Edits to a nanobody modelled against YhcF

The target was YhcF, a bacterial DNA-binding transcriptional regulator of the GntR family.

Target sequence: MKIEFDEKRPIYLQIMKAIKQEIATANLKKGDKLPSVREMAEILKVNPNTVQRAYQELEREQITYTQRGMGTFITNDVQKLKSLKKEMAIELVTFFVNEIKNLGFKTEEIIEIVKESLEREVK

Starting nanobody, numbered sequentially along the chain: QVKLEESGGGSVQTGGSLRLTCAASGRTFSRYTMGWFRQAPGKEREFVSGIISTGKIMGYADSVKGRFTISRDNAKNTVDLQMNSLKPEDTAIYYCAALSLLNTSVSEESFRYWGQGTQVTVSS

Predicted structure:
């Protein structure tokens, strides 16, 4: 997980993204407990109100739920967690495709570039 | 990934003390919540104590409260368990375990990385 924040962008959105990344990599699994708002603020060195907003938004998205007196937990909804990982992947691919098309590459060229890049990474 | 190695186990008489150390290698230790578990012969592994990256203690099993103290040193990549006033019922294999920085679950299933264990034997 990245701990360094870009202060020019909303910090609470970066906290949400970091948590979603931990879910996507299975470092946070269904039913796992997040740190309290205060604990997370100490870990990340950010204002507790910013953490609280990130937690509220994650709950609104049904990625987490809160049990009063017990804390905030990763949803047990496996389909929601699978969908989250796919959504994050689609966002990355969409950004990549848009950027490389602006360089004038055709679809077939883009596919070959991706294929070659993946083959190099396996080395 | 993080690799964990326990040390400091051994045999001691009732009332004695031992200090267990868990050393981490690989990724930065300060990014993990750390815990100690133990397993007595014929019993299920149980949570003993845990400590988050900031040094806040997550708690102690009731059976060890007031006798055991957990601490961590992020510069040395170690977590220690100071065990005082040892009793025969503390005899067990003690395991160091770790889970993600953003994870504060105390259930055994949530801890992703485990050491090999170190034997503690307390004689009468």
């Amino acid at each position: 997980m990245k701990i360094e924040f870009d202060e020019k962008r909303p910090i609470y959105l970066q906290i949400m993204k970091a948590i979603k990344q931990e879910i996507a990599t299975a470092n946070l699994k269904k039913g796992d407990k997040l740190p309290s708002v205060r604990e997370m603020a100490e870990i990340l060195k950010v204002n507790p109100n910013t953490v609280q907003r990130a937690y509220q938004e994650l709950e609104r998205e049904q990625i987490t739920y809160t049990q009063r007196g017990m804390g905030t937990f990763i949803t047990n909804d496996v389909q929601k967690l699978k969908s989250l990982k796919k959504e994050m992947a689609i966002e990355l691919v969409t950004f990549f495709v848009n950027e490389i098309k602006n360089l004038g590459f055709k679809t077939e060229e883009i596919i070959e570039i991706v294929k070659e890049s993946l083959e190099r990474e396996v080395k | 990934q993080v690799k964990l190695e326990e040390s400091g186990g051994g045999s001691v008489q009732t009332g004695g003390s031992l200090r267990l150390t868990c050393a981490a290698s690989g990724r930065t230790f300060s990014r993990y919540t750390m815990g100690w578990f133990r397993q007595a012969p014929g019993k299920e592994r149980e949570f003993v104590s845990g400590i988050i990256s900031t040094g806040k203690i997550m708690g102690y099993a009731d059976s060890v409260k007031g006798r055991f103290t957990i601490s961590r040193d992020n510069a040395k990549n170690t977590v220690d368990l100071q065990m005082n006033s040892l009793k025969p019922e503390d005899t067990a294999i003690y395991y160091c375990a770790a889970l993600s920085l953003l994870n504060t679950s105390v259930s055994e299933e949530s801890f992703r990385y485990w050491g090999q264990g170190t034997q503690v034997t307390v004689s009468s």

All structures and outcomes described here were predicted computationally, and none was measured.

Variant 1 carried T54L in CDR2. The starting design, which served as the reference, could not be placed reliably on the target, so T54 had no assignable contacts. The edit was predicted to impair binding. Exchanging a small hydroxyl-bearing side chain for a larger hydrophobic one left the placement unresolved, with no structural explanation for the loss.

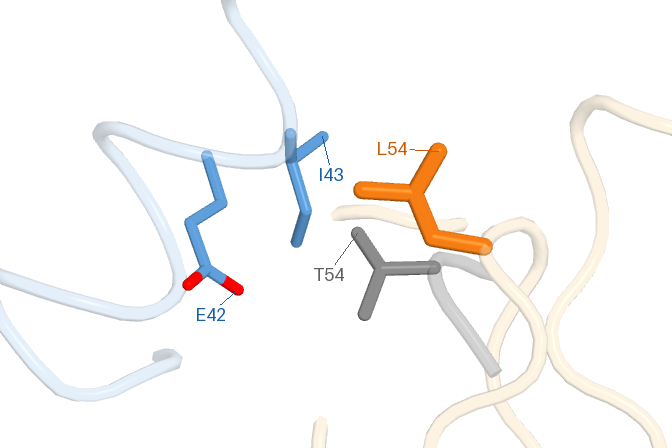
T54L is shown with target E42 and I43, with the old side chain in gray, the new one in orange and target residues in blue. In every panel, a dashed line is a polar contact in that particular model; a bond that most other predictions lack is treated as absent in the text.

Variant 2, L101F/L102G, changed two adjacent CDR3 leucines whose partners were likewise undefined. Predicted binding was reduced, and no dependable complex emerged. Phenylalanine added aromatic bulk, while glycine removed a hydrophobic side chain and allowed more backbone freedom; either could have been responsible.

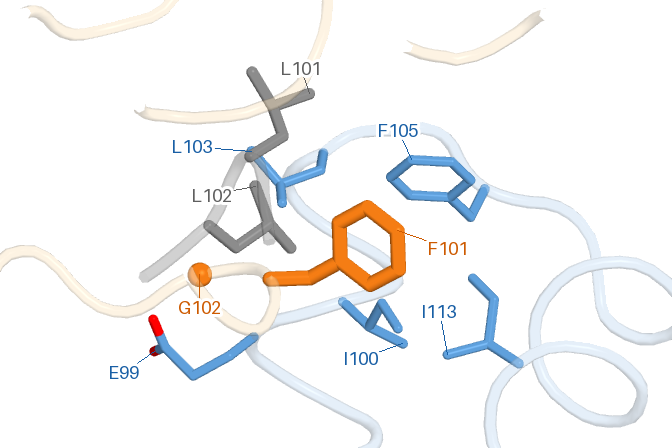
L101F/L102G is shown on superimposed binders with target E99, I100, L103, F105 and I113.

Variant 3 combined edits in CDR1 and CDR3, R31T/T104D, at residues with no established contacts. The pair was computed to be unfavorable. It removed a positive charge and added a negative one, but the binding mode remained too uncertain to link either change to the result.

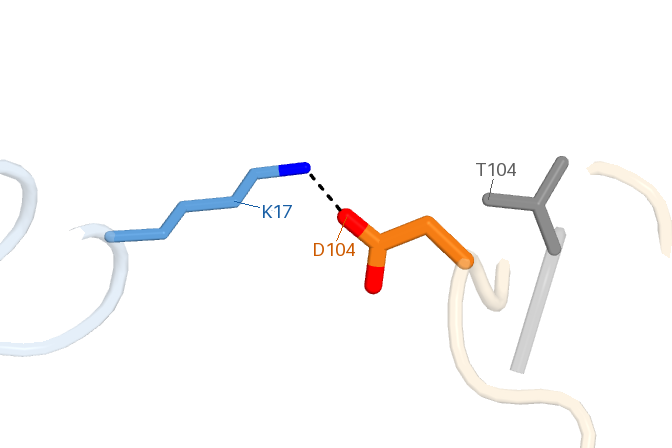
T104D is shown on superimposed binders with target K17.

In variant 4, L102Y/S110D placed an aromatic ring and an acid at two CDR3 positions with unknown partners. This was predicted to be damaging. The nanobody still had no settled orientation, and the effects of bulk and charge could not be separated.

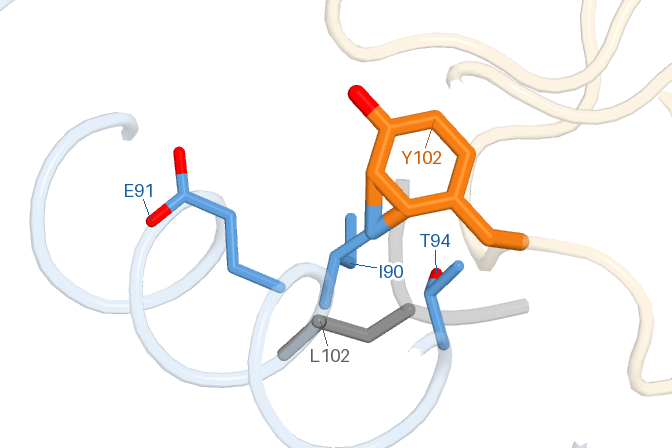
L102Y is shown on superimposed binders with target I90, E91 and T94.

Variant 5, K56T/L102Q, replaced a CDR2 lysine and the same CDR3 leucine, neither reliably located against the target, with neutral polar residues. Predicted binding was reduced and the complex stayed ill defined. All three replacements of L102 had accompanied a loss, which suggested a preference for an aliphatic side chain, although each came with a second edit.

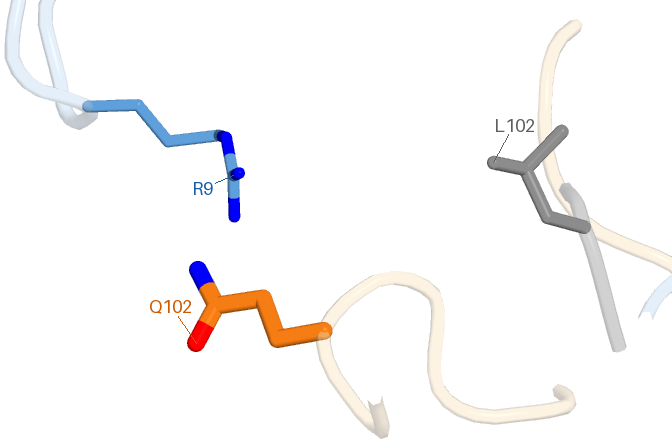
L102Q is shown on superimposed binders with target R9.

Variant 6, L101A/N103T, altered the residues on either side of L102, both without defined contacts. It was predicted to impair binding and gave no trustworthy placement. Either the loss of hydrophobic surface at 101 or the loss of the amide at 103 might have contributed.

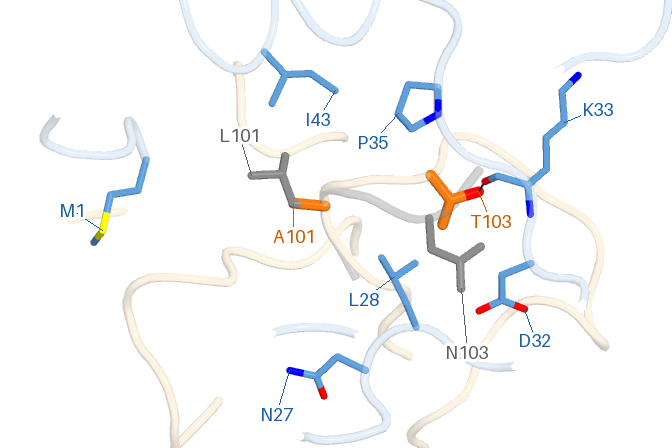
L101A/N103T is shown with target M1, N27, L28, D32, K33, P35 and I43.

Variant 7 carried N103T alone, again from a reference in which the partners of N103 were unknown. It was computed to be unfavorable, so this edit was detrimental even without L101A. No new contacts could be assigned, but the shorter, branched threonine may have been unable to reproduce the hydrogen bonding of asparagine.

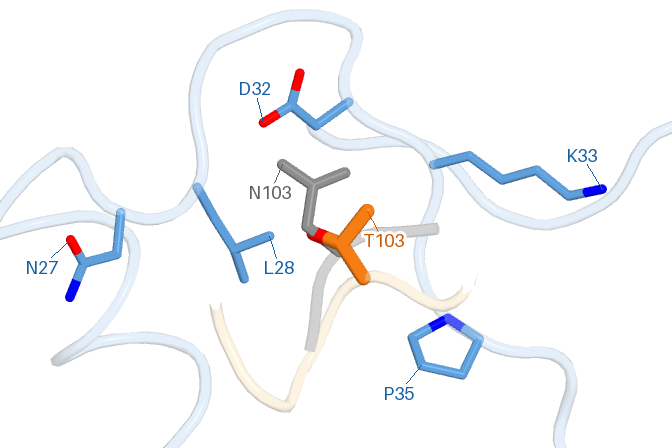
N103T is shown with target N27, L28, D32, K33 and P35.

Variant 8, S100R, exchanged a small CDR3 serine with no established partner for a long, positively charged residue. Predicted binding was reduced. The geometry remained uncertain, so crowding by arginine was only a possible cause.

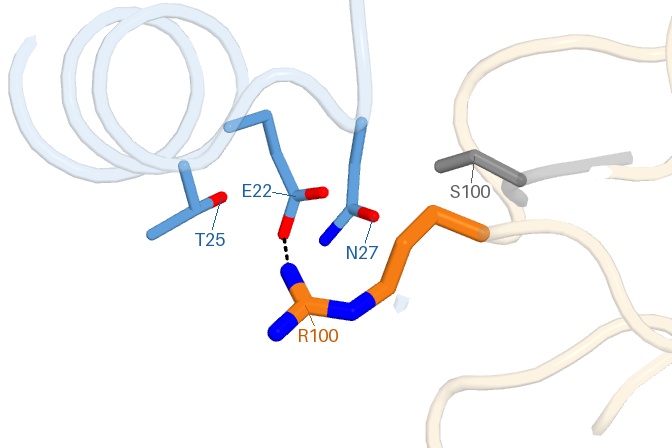
S100R is shown with target E22, T25 and N27.

Variant 9, S100N, gave the same serine a neutral replacement of more modest size. This too was predicted to be damaging, and it left the orientation unresolved. Together with S100R, it suggested that size or hydroxyl geometry mattered here, since added charge could not explain both results.

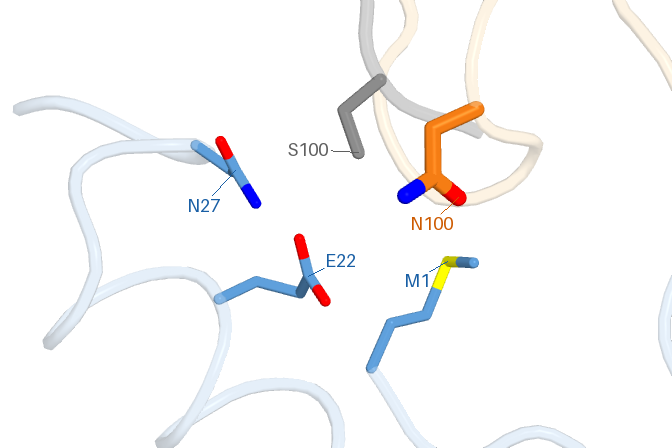
S100N is shown with target M1, E22 and N27.

Variant 10, I52V/T104S, trimmed one carbon each from a CDR2 and a CDR3 residue, neither with assignable contacts. Predicted binding was essentially unchanged, and the reference was retained. Both edits preserved the character of the side chain, but similarity between two poorly placed designs revealed little about either position.

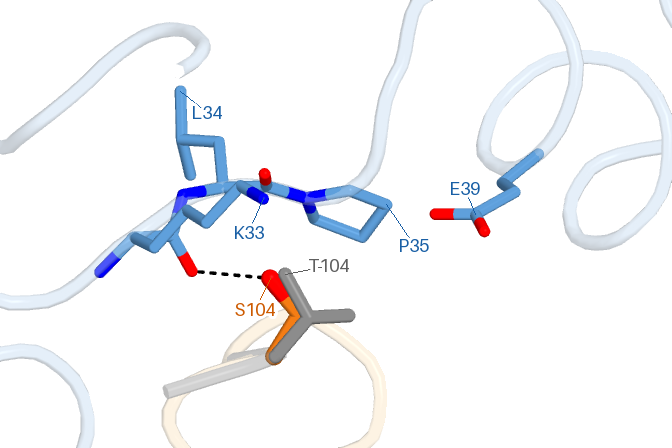
T104S is shown with target K33, L34, P35 and E39.

Variant 11 carried L99I near the start of CDR3, where the leucine had no defined partner. Predicted binding was greatly improved, and this variant became the reference. The nanobody now adopted a well-defined position on the target, yet I99 itself made no consistent contact with it. The gain was therefore probably indirect: isoleucine branches next to the backbone and may have steadied CDR3 in a shape suited to the target.

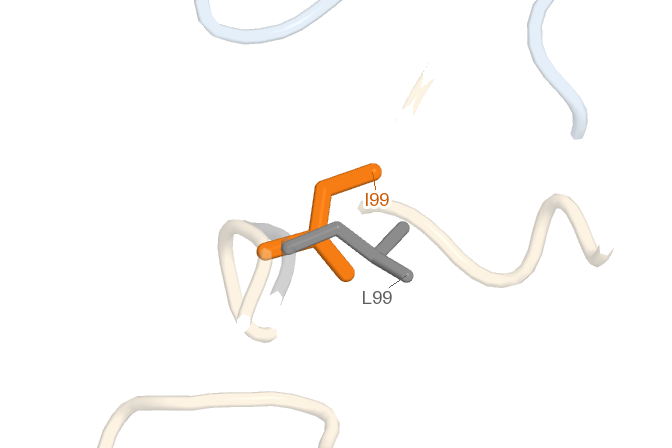
L99I is shown, with no target residue near enough to be drawn.

Variant 12 added R31D/K56S to the L99I reference. Binder R31 had only grazed target M1 and K2, whereas K56 had lain against target E39 and formed a salt bridge with it. The pair was predicted to be severely damaging, and the defined binding mode was lost. Removal of the salt bridge was a plausible cause, although the charge reversal at 31 could not be excluded.

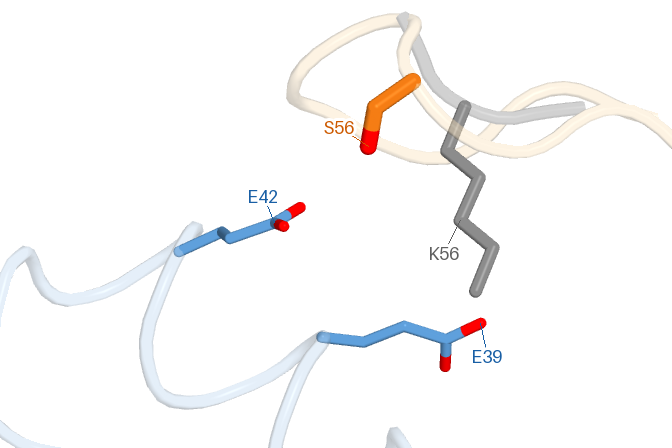
K56S is shown on superimposed binders with target E39 and E42.

Variant 13 introduced T104V/F111Y in CDR3. Binder T104 had shared a backbone-to-backbone hydrogen bond with target K33, made further hydrogen bonds to the backbone of K33 and L34, and rested against P35. Binder F111 had no persistent target contact. The pair was predicted to improve binding and was carried forward with L99I in the new reference. V104 kept the bond between backbones and traded the hydroxyl interactions for packing against target K33, L34 and P35, while Y111 made no regular contact. Valine may have fitted because it closely resembles threonine in shape, but an indirect contribution from Y111 was also possible.

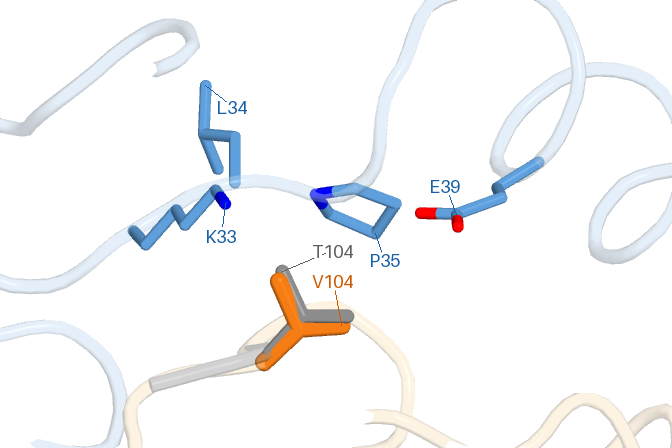
T104V is shown with target K33, L34, P35 and E39.

Variant 14 carried M58I at a CDR2 residue that had not consistently touched the target. It was computed to be strongly unfavorable, and the nanobody could no longer be placed with confidence. Target contacts did not explain this. Replacing flexible methionine with a branched residue may have disturbed the nearby segment bearing binder I52, T54 and K56.

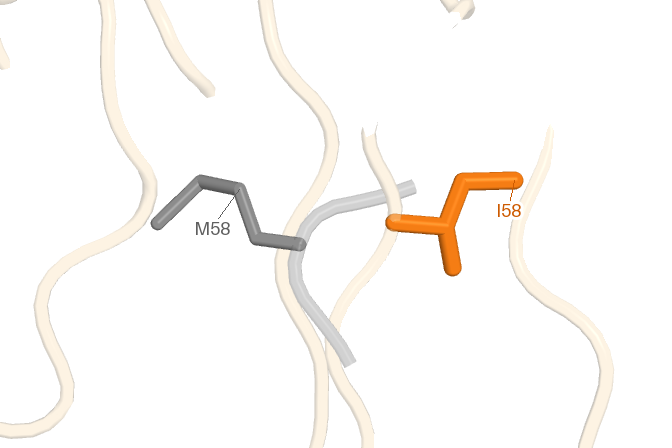
M58I is shown on superimposed binders, with no target residue near enough to be drawn.

Variant 15, S100G/S110A, removed two CDR3 hydroxyls. Binder S100 had hydrogen bonded to target E22 and packed against N27, and binder S110 had hydrogen bonded to target D32. Predicted binding was reduced. G100 made no lasting contact, and A110 only brushed target K29 and D32. The lost bonds to the two acids probably accounted for the decline, in unknown proportions. Designs with larger and smaller residues at 100 had now both fared worse than those with serine.

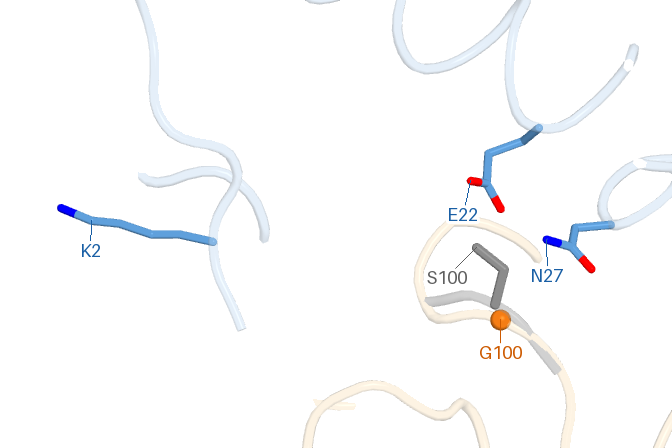
S100G is shown with target K2, E22 and N27.

Variant 16 carried N103Y/R112Q in CDR3. Binder N103 had hydrogen bonded to target D32 and the backbone of N27, while lying against L28 and D32. Binder R112 had hydrogen bonded to target N27 and the backbone of T25. The edits were predicted to impair binding severely, and no reliable complex remained. Tyrosine may have been too large for the asparagine site and glutamine too short to replace arginine. Their effects were not separated, although the earlier N103T result also pointed to a preference for asparagine.

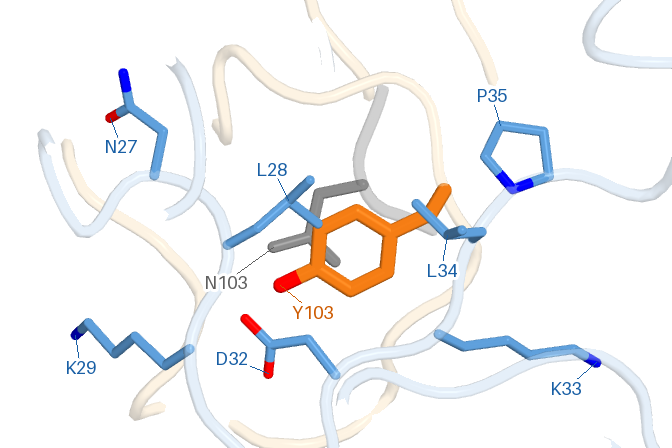
N103Y is shown on superimposed binders with target N27, L28, K29, D32, K33, L34 and P35.

Variant 17, V104T/E109T, restored threonine at 104 and removed a CDR3 acid. Binder V104 had packed along target K33 to P35 with a backbone bond to K33, and the backbone of binder E109 had hydrogen bonded to target K29. The pair was predicted to be tolerated, with no clear gain, and the reference was kept. Both backbone bonds persisted, which probably explained the tolerance. T104 regained its additional bonds to the backbone of target K33 and L34 and still touched P35, while binder L102 gained a contact with target M1. Valine was thus not clearly superior to threonine: the gain in variant 13 might have come from F111Y, or E109T might have offset a loss here.

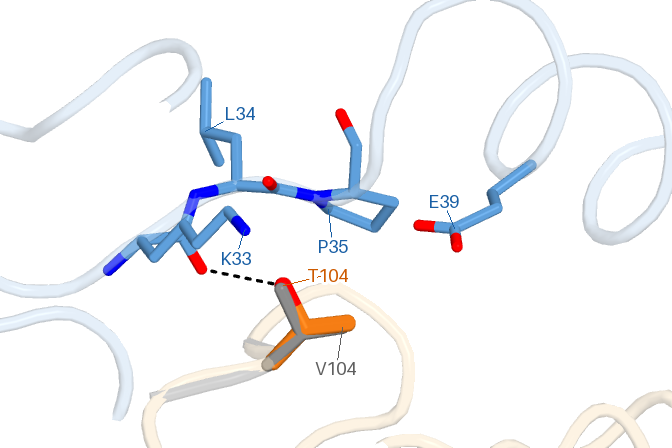
V104T is shown with target K33, L34, P35 and E39.

The best design overall was variant 13, which carried L99I/T104V/F111Y. It had a confidently modelled interface and far better predicted binding than the starting nanobody.

Final sequence: QVKLEESGGGSVQTGGSLRLTCAASGRTFSRYTMGWFRQAPGKEREFVSGIISTGKIMGYADSVKGRFTISRDNAKNTVDLQMNSLKPEDTAIYYCAAISLLNVSVSEESYRYWGQGTQVTVSS

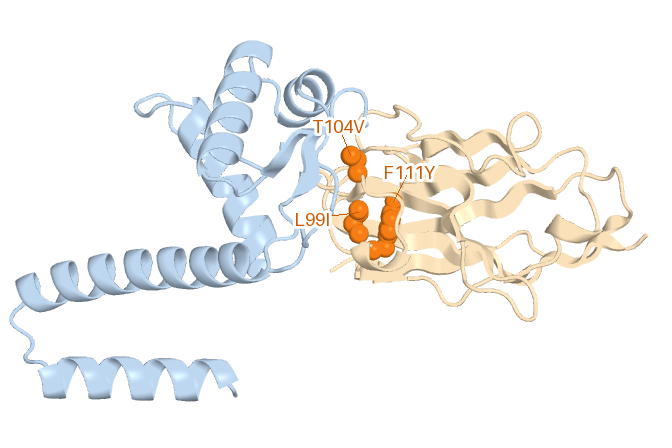
The whole final complex is shown with the target in pale blue, the binder in pale orange and the side chains of L99I/T104V/F111Y as orange spheres.

Overall, the predictions favored an interface carried mainly by CDR3, with aliphatic residues against the target helices. Binder L102 packed against target A18, I19, E22 and M40, and binder L101 against target I43. Around them, the favored side chains were hydrogen bond donors: binder S100 for target E22, N103 for target D32 and the N27 backbone, S110 for target D32, and R112 for target N27 and the T25 backbone. Binder position 104 accommodated valine or threonine and, along with S105, bonded to the backbone of target K33. Binder position 109 interacted through its backbone and appeared less selective. From CDR2, I52 and the positively charged K56 met target E39, while T54 lay against target E42 and I43.

The predictions also favored isoleucine at binder position 99 and methionine at 58, which had large effects without steady target contact. They disfavored leucine at 54, arginine or asparagine at 100, and threonine at 103. On the weaker evidence of paired edits, they also argued against replacing the leucines at 101 and 102, removing the K56 salt bridge, or giving up the hydrogen bonds of S110 and R112.